The target is the preprotein translocase subunit SecB: MNVIGFNFTKIEASRSQEFKPGFTITTDIEFTDVREHALDVLKDGQAMIVSFLYRINYKDKKKDIATVYFEGDITLSVSKEEAKDITKQWKKRKLPNSFKIPFFNLILKKCTPKALIIEEDIGIPNHLPLPKIGPGQAPQEDEE

The starting nanobody, numbered sequentially along its chain: EVQLVESGGGLVQAGGSLRLSCVASGIKINLVPIAWYRQPPGNERDWVATIFSKDELYADSVKGRFTVSRDNAKNTLYLQMNSLEPEDTATYYCWDDFNEIWGQGTLVTVSS

The predicted pose of the binder on its target:
Amino acid sequence: MNVIGFNFTKIEASRSQEFKPGFTITTDIEFTDVREHALDVLKDGQAMIVSFLYRINYKDKKKDIATVYFEGDITLSVSKEEAKDITKQWKKRKLPNSFKIPFFNLILKKCTPKALIIEEDIGIPNHLPLPKIGPGQAPQEDEE
Amino acid sequence: EVQLVESGGGLVQAGGSLRLSCVASGIKINLVPIAWYRQPPGNERDWVATIFSKDELYADSVKGRFTVSRDNAKNTLYLQMNSLEPEDTATYYCWDDFNEIWGQGTLVTVSS
Repeated sequence: MNVIGFNFTKIEASRSQEFKPGFTITTDIEFTDVREHALDVLKDGQAMIVSFLYRINYKDKKKDIATVYFEGDITLSVSKEEAKDITKQWKKRKLPNSFKIPFFNLILKKCTPKALIIEEDIGIPNHLPLPKIGPGQAPQEDEE
Repeated sequence: EVQLVESGGGLVQAGGSLRLSCVASGIKINLVPIAWYRQPPGNERDWVATIFSKDELYADSVKGRFTVSRDNAKNTLYLQMNSLEPEDTATYYCWDDFNEIWGQGTLVTVSS
């Protein structure tokens, strides 16, 4: 399986006026659609599209007080045998487990930089740490 | 800085159980994919399990015997290993896939 395309279809964020410290952060990735690509330009394979959503929720107890949200499409080149297996599993709303870790990594790679910028723009703490340069940090010396 | 510290390894007889822990600092483990790998003596590191979002994923060799889980309040990843076999003998590592950070490893030895 090879990833041959990635496209965002929605980017959305919100913050409640009730936003306060003491929140927890959760994330969720869901795969929402699987389909064959209309154009079959692959000699011995099949182009397929897998749609996803990714949400980052800031929660005060049970209430969402901020959200960063993405939807997008992953375009794949797979063998015809793989395409049959993917289609069969998607009838049960599943994907092959061998695809999930690569898809998680790709989604995080594409979404995380945008999420960090958006979080700063709407005035919420970043969900992942940013690099810091602090007064107590010393350069590492090379010694043998 | 991100650090991962494994513990819970030891010597166990075949058929026994162990629970490994990986305590993280510098990142919240529920926000990134975190995995267990193992390195048998004289071999390369092999993927064991990954947890992220709603998914727990396992290598075929451990499916049904091992369970990955996490405690977000303690920022700790766990690997529950049941029905251990001598082939499970390895150094077990925690891996933060987002930051590309390995822990130091914890040795598991399964005797027959």

All structures and binding outcomes here are computed predictions, and none has been measured in an assay.

## Mutant 1: S53G+L57P

Both substitutions are in the binder's CDR2. Ser53 hydrogen-bonds to SecB Asp28 and the Ile29 backbone, while Leu57 rests on SecB's helical Asn97, Lys100 and Ile101. Basically, the pair pushes predicted binding far below that of the starting design, our first reference. No reliable pose emerges. Glycine removes a bonding hydroxyl and proline constrains the backbone, so either could be responsible.

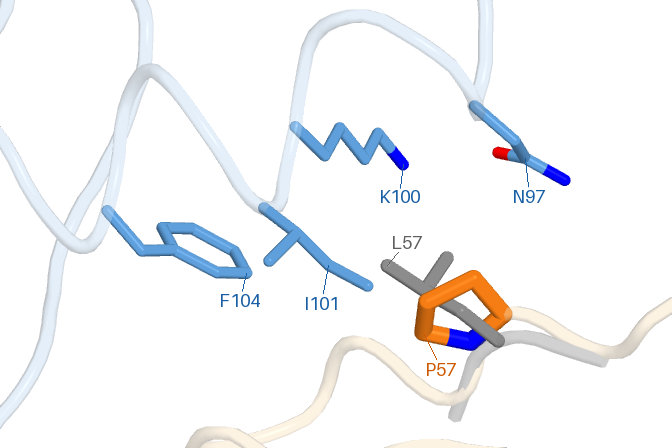
L57P overlaid on the reference pose, with the old side chain gray, the new one orange, and SecB Asn97, Lys100, Ile101 and Phe104 blue. The close-ups each come from a single predicted structure, whose polar contacts are dashed; the description keeps to bonds found in a majority of the models.

## Mutant 2: T50V+K54Y+L57F

In CDR2, Thr50 touches SecB Ile101, Lys54 forms salt bridges with SecB Asp28 and Glu30, and Leu57 lies against the helix. This mutant is predicted to bind much more weakly than the reference, and its placement is uncertain. Losing the salt bridges is a plausible cost, though the three substitutions are not separated.

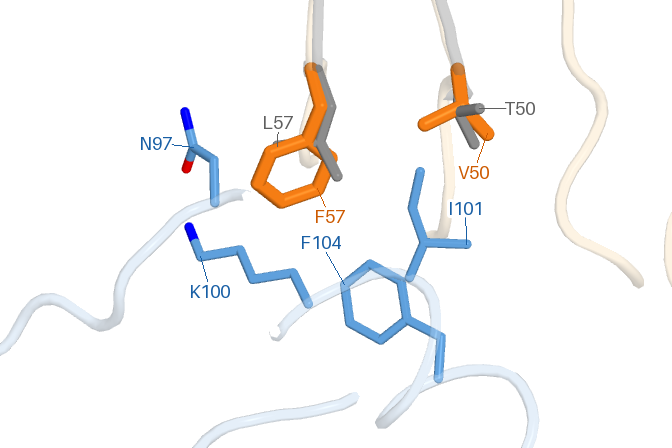
L57F and T50V overlaid on the reference pose, near SecB Lys100, Ile101 and Phe104.

## Mutant 3: N30G

Asn30 in CDR1 hydrogen-bonds to the backbone of SecB Ile25. The predicted consequence of N30G is greatly weakened binding, with no dependable pose. As the loop sits in this reference, it probably needs that side chain to fasten it to the target strand.

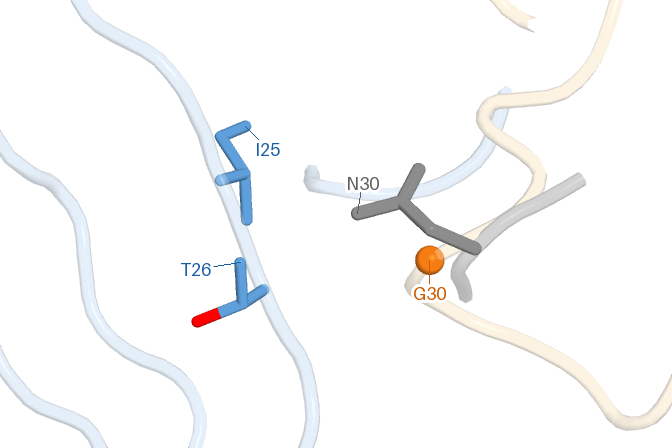
N30G beside SecB Ile25 and Thr26.

## Mutant 4: L31I+P33R+D55N

In CDR1, Leu31 contacts SecB Ile25, Thr26, Thr27, His127 and Leu128, and Pro33 meets SecB Leu108. Asp55 in CDR2 pairs with SecB Lys100 and touches Phe104. Together, the substitutions push predicted binding sharply downward, leaving no trustworthy complex. A long cation beside a hydrophobic patch and a lost salt bridge could both contribute.

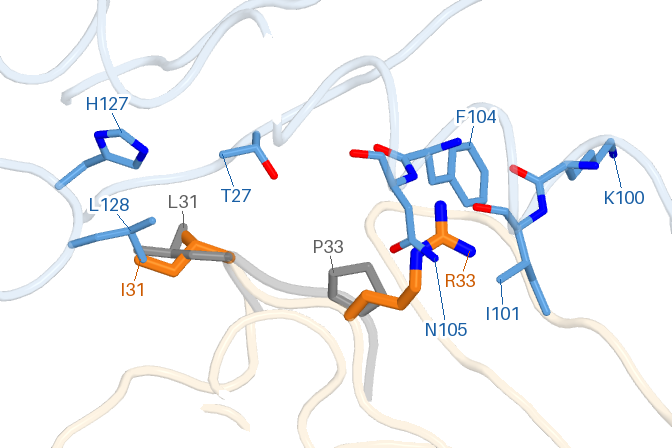
L31I and P33R overlaid on the reference pose, near SecB Thr27, Phe104, Asn105 and Leu128.

## Mutant 5: L31I

Here only binder Leu31 changes, between SecB's Ile25 strand and His127 loop. The mutant is expected to bind more weakly than the reference. Ile31 keeps all of leucine's partners except SecB Thr26. Branching close to the backbone may fit this junction awkwardly.

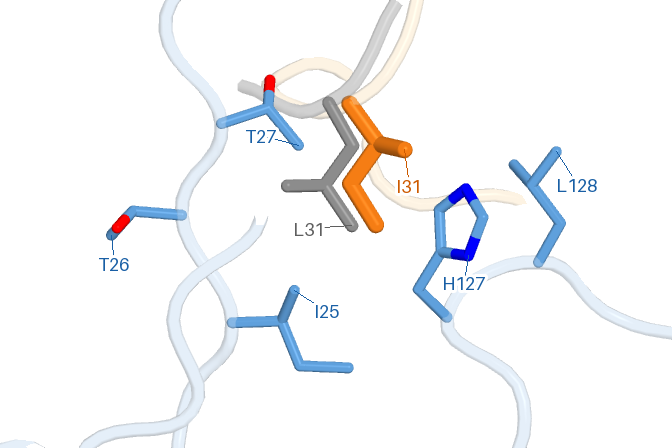
L31I among SecB Ile25, Thr26, Thr27, His127 and Leu128.

## Mutant 6: L31A+V32E

Binder Leu31 spans that same junction, while its neighbor Val32 only grazes SecB Leu128. The computed consequence is strengthened binding, and this mutant becomes the reference.

The pose shifts. Ala31 touches SecB Ile25 and His127 and hydrogen-bonds through its backbone to Thr27, while Glu32 lies against SecB Leu128. Binder Lys28 now reaches SecB Ile25 and the Phe23 backbone. Binder Asn30 trades its Ile25 bond for contact with Thr26, and binder Trp47 and Thr50 leave SecB Ile101. A smaller residue 31 may let CDR1 settle against the strand, though neither substitution is tested alone.

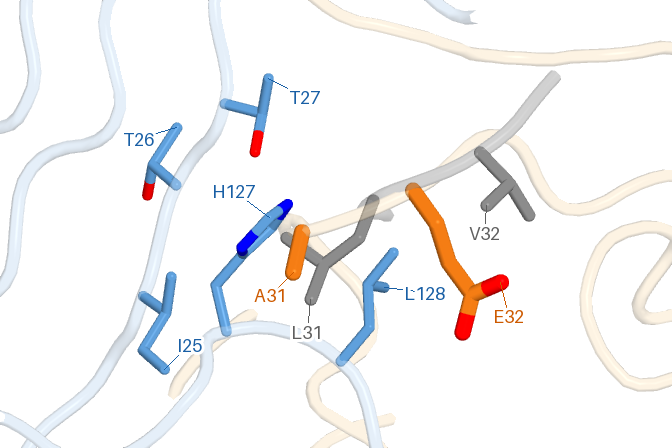
L31A and V32E with SecB Ile25, Thr27, His127 and Leu128.

## Mutant 7: N30G+E32P+W95H

Binder Asn30 now touches SecB Thr26 and pairs backbone to backbone with Thr27. Glu32 contacts SecB Leu128, and Trp95 in CDR3 has no consistent target partner. Basically, the trio moves predicted binding upward, and all three are carried forward.

Gly30 keeps the backbone bond and Pro32 keeps Leu128. Binder Pro33 loses SecB Leu108, and framework Asn72 loses a hydrogen bond to SecB Thr26, so the contacts do not explain the gain. Glycine is probably tolerated here, unlike in mutant 3, because residue 30 now bonds through its main chain.

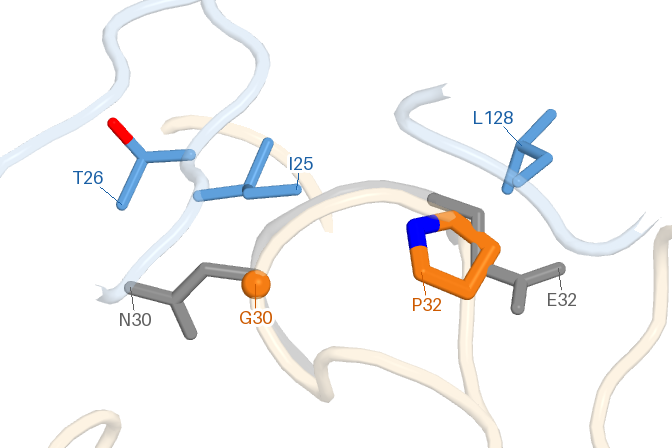
N30G and E32P with SecB Ile25, Thr26 and Leu128.

## Mutant 8: L57F

In this reference, binder Leu57 touches only SecB Ile101. With L57F, the nanobody is predicted to bind more strongly, and it becomes the reference. Phe57 covers SecB Asn97, Lys100, Ile101 and Phe104, so the broader ring apparently reaches helical surface that leucine misses. The loss in mutant 2 therefore probably reflects its other substitutions or the earlier pose.

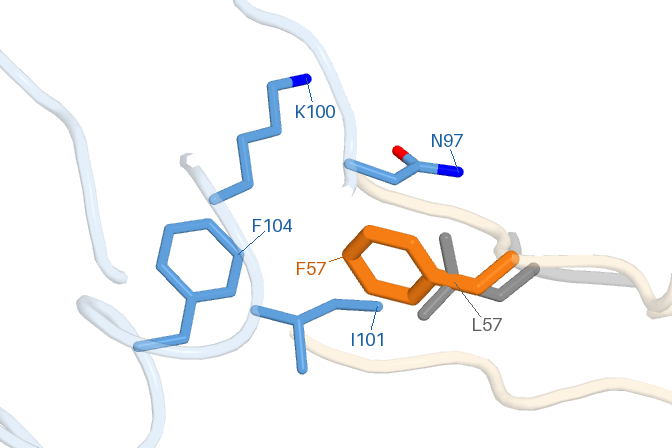
L57F against SecB Asn97, Lys100, Ile101 and Phe104.

## Mutant 9: I27P

Ile27 in CDR1 leans on SecB Pro129. The modelled consequence of I27P is severely weakened binding, without a credible pose. Proline removes a backbone NH and restricts the chain, which may distort the loop leading to the target strand.

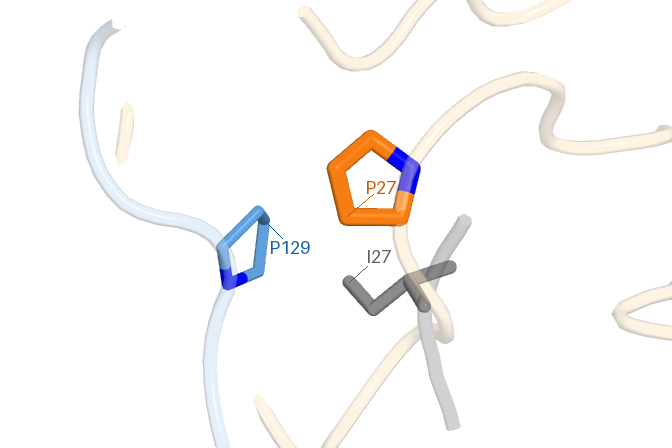
I27P beside SecB Pro129.

## Mutant 10: S53V

Binder Ser53 sits against SecB Asp28, hydrogen-bonding to it and to the Ile29 backbone. S53V drives predicted binding steeply downward, and the nanobody cannot be placed reliably. Valine has no hydroxyl and would likely leave those polar partners unsatisfied.

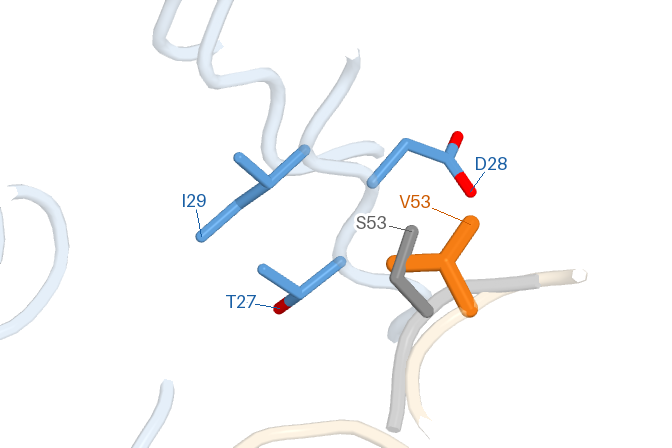
S53V beside SecB Thr27, Asp28 and Ile29.

## Mutant 11: S53F

An aromatic ring now replaces the serine that bonds to SecB Asp28 and Ile29. This mutant is expected to bind far more weakly than the reference. No convincing complex results, presumably because phenylalanine forfeits the hydrogen bonds and crowds the strand.

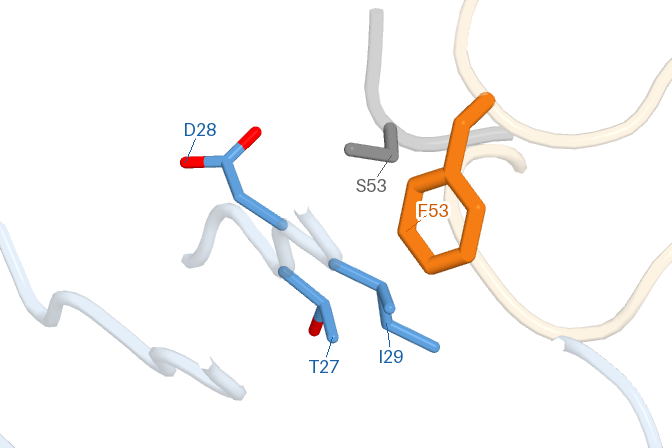
S53F beside SecB Thr27, Asp28 and Ile29.

## Mutant 12: A31L+S53G+F98Y

Binder Ala31 meets SecB Ile25, Thr27 and His127, and Ser53 bonds to the strand. Phe98 in CDR3 rests on SecB Thr112 and Leu128. The predicted consequence is much weaker binding, with the pose unresolved. The missing serine hydroxyl is again a suspect, but renewed bulk at 31 or a polar tip at 98 may also matter.

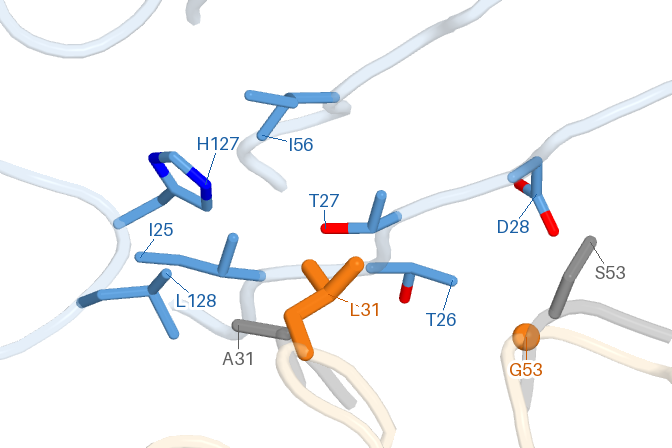
A31L and S53G overlaid on the reference pose, near SecB Ile25, Thr27, Asp28 and His127.

## Mutant 13: S53E

Glutamate replaces binder Ser53, the partner of SecB Asp28 and the Ile29 backbone. Basically, S53E sends computed binding far downward, and no pose is well supported. Polarity alone seems insufficient, since glutamate is longer, cannot donate serine's hydrogen bond and probably repels Asp28.

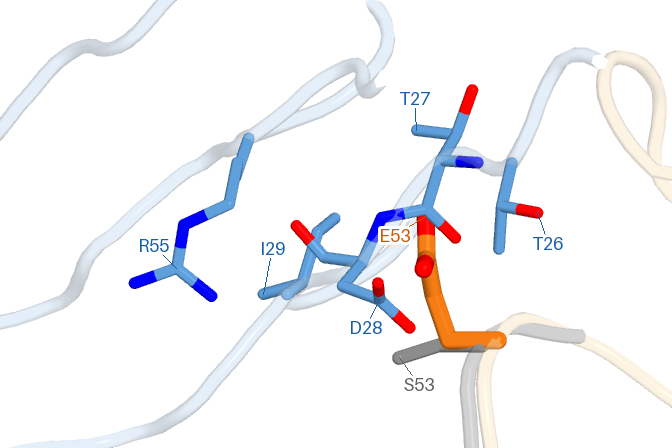
S53E overlaid on the reference pose, near SecB Thr27, Asp28, Ile29 and Arg55.

## Mutant 14: P32V

Pro32 in CDR1 contacts SecB Leu128. The valine mutant is predicted to bind about as strongly as the reference, which keeps proline. Val32 only brushes Leu128, and binder Ala31 gains a backbone bond with SecB Ile25. Binder Lys28 and Asn99 lose their packing against SecB Phe23 and Pro129, respectively. These small changes may cancel.

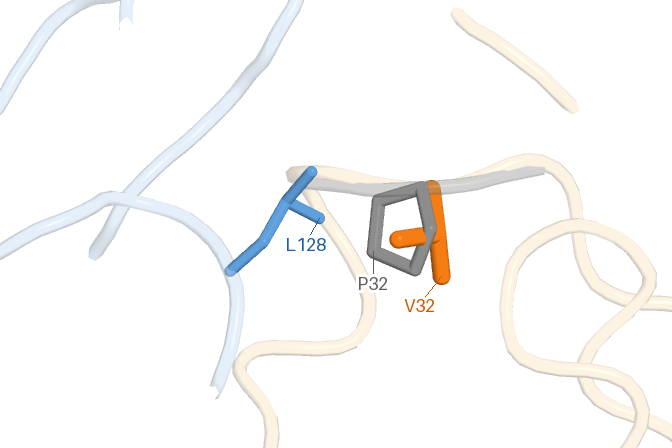
P32V beside SecB Leu128.

## Mutant 15: K28V+P32Y

Lys28 in CDR1 lies along SecB Phe23 and Ile25 and bonds to the Phe23 backbone, while Pro32 touches SecB Leu128. The computed consequence is greatly weakened binding.

Val28 retains only Ile25, and Tyr32 reaches Leu128 and Pro129. Binder Phe57, Asn72 and Phe98 lose SecB Asn97, Thr24 and Thr112, respectively. Valine may be too short to hold Phe23, and tyrosine may nudge the nanobody out of position.

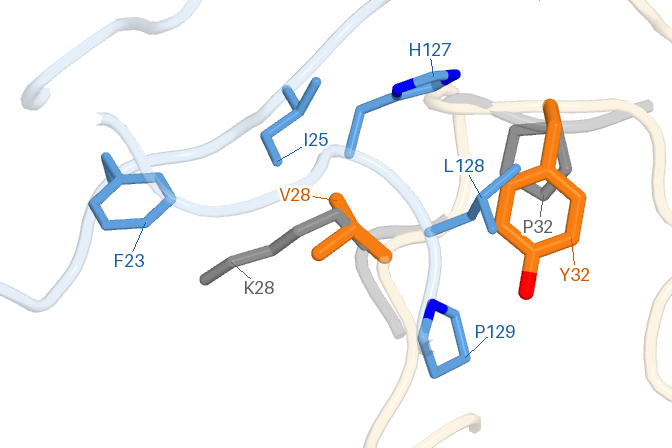
P32Y and K28V with SecB Phe23, Ile25, Leu128 and Pro129.

## Mutant 16: G30D+P33L

Binder Gly30 pairs with the SecB Thr27 backbone, and Pro33 is back against SecB Leu108 in this reference. The substitutions push predicted binding sharply downward, leaving no reliable pose. Replacing both a flexible glycine and a rigid proline may reshape CDR1, though their effects cannot be separated.

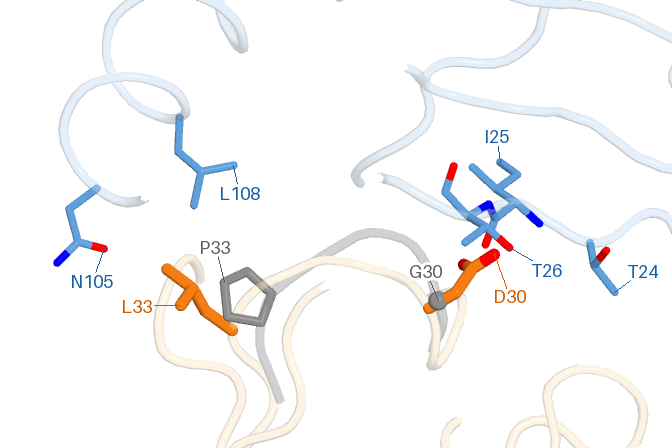
P33L and G30D overlaid on the reference pose, near SecB Ile25, Thr26, Asn105 and Leu108.

## What SecB wants from a binder

The best design is mutant 8, predicted to bind far more strongly than the start, from which it differs by N30G+L31A+V32P+L57F+W95H: EVQLVESGGGLVQAGGSLRLSCVASGIKIGAPPIAWYRQPPGNERDWVATIFSKDEFYADSVKGRFTVSRDNAKNTLYLQMNSLEPEDTATYYCHDDFNEIWGQGTLVTVSS

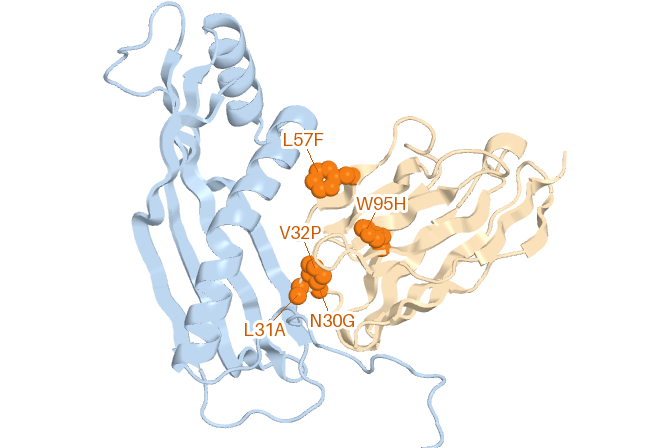
The final complex, with SecB pale blue, the binder pale orange and side chains that differ from the start as orange spheres.

The predictions favor a CDR1 that lies close to SecB's strand, with small residues at 30 and 31 bonding through their backbones to Thr27. Binder Lys28 reaches SecB Phe23, while binder Ile27 and Phe98 provide hydrophobic cover for SecB Pro129 and Leu128. Position 32 accepts proline or valine.

In CDR2, they favor a small hydrogen-bond donor at 53, where only serine fares well among the residues tried. The best model also retains complementary charges, with Lys54 facing SecB Asp28 and Glu30, and Asp55 facing SecB Lys100. Binder Phe52 and Phe57 cover the helical surface around SecB Phe104, and the ring at 57 is the only gain traced to a single substitution.

The predictions argue against replacing Ser53, placing proline at 27 or isoleucine at 31, and removing Asn30 before the loop has shifted. Substitutions at Lys28, Pro33, Lys54, Asp55 and Phe98 fare poorly too, but they are tested only in combinations, so those cautions are less certain.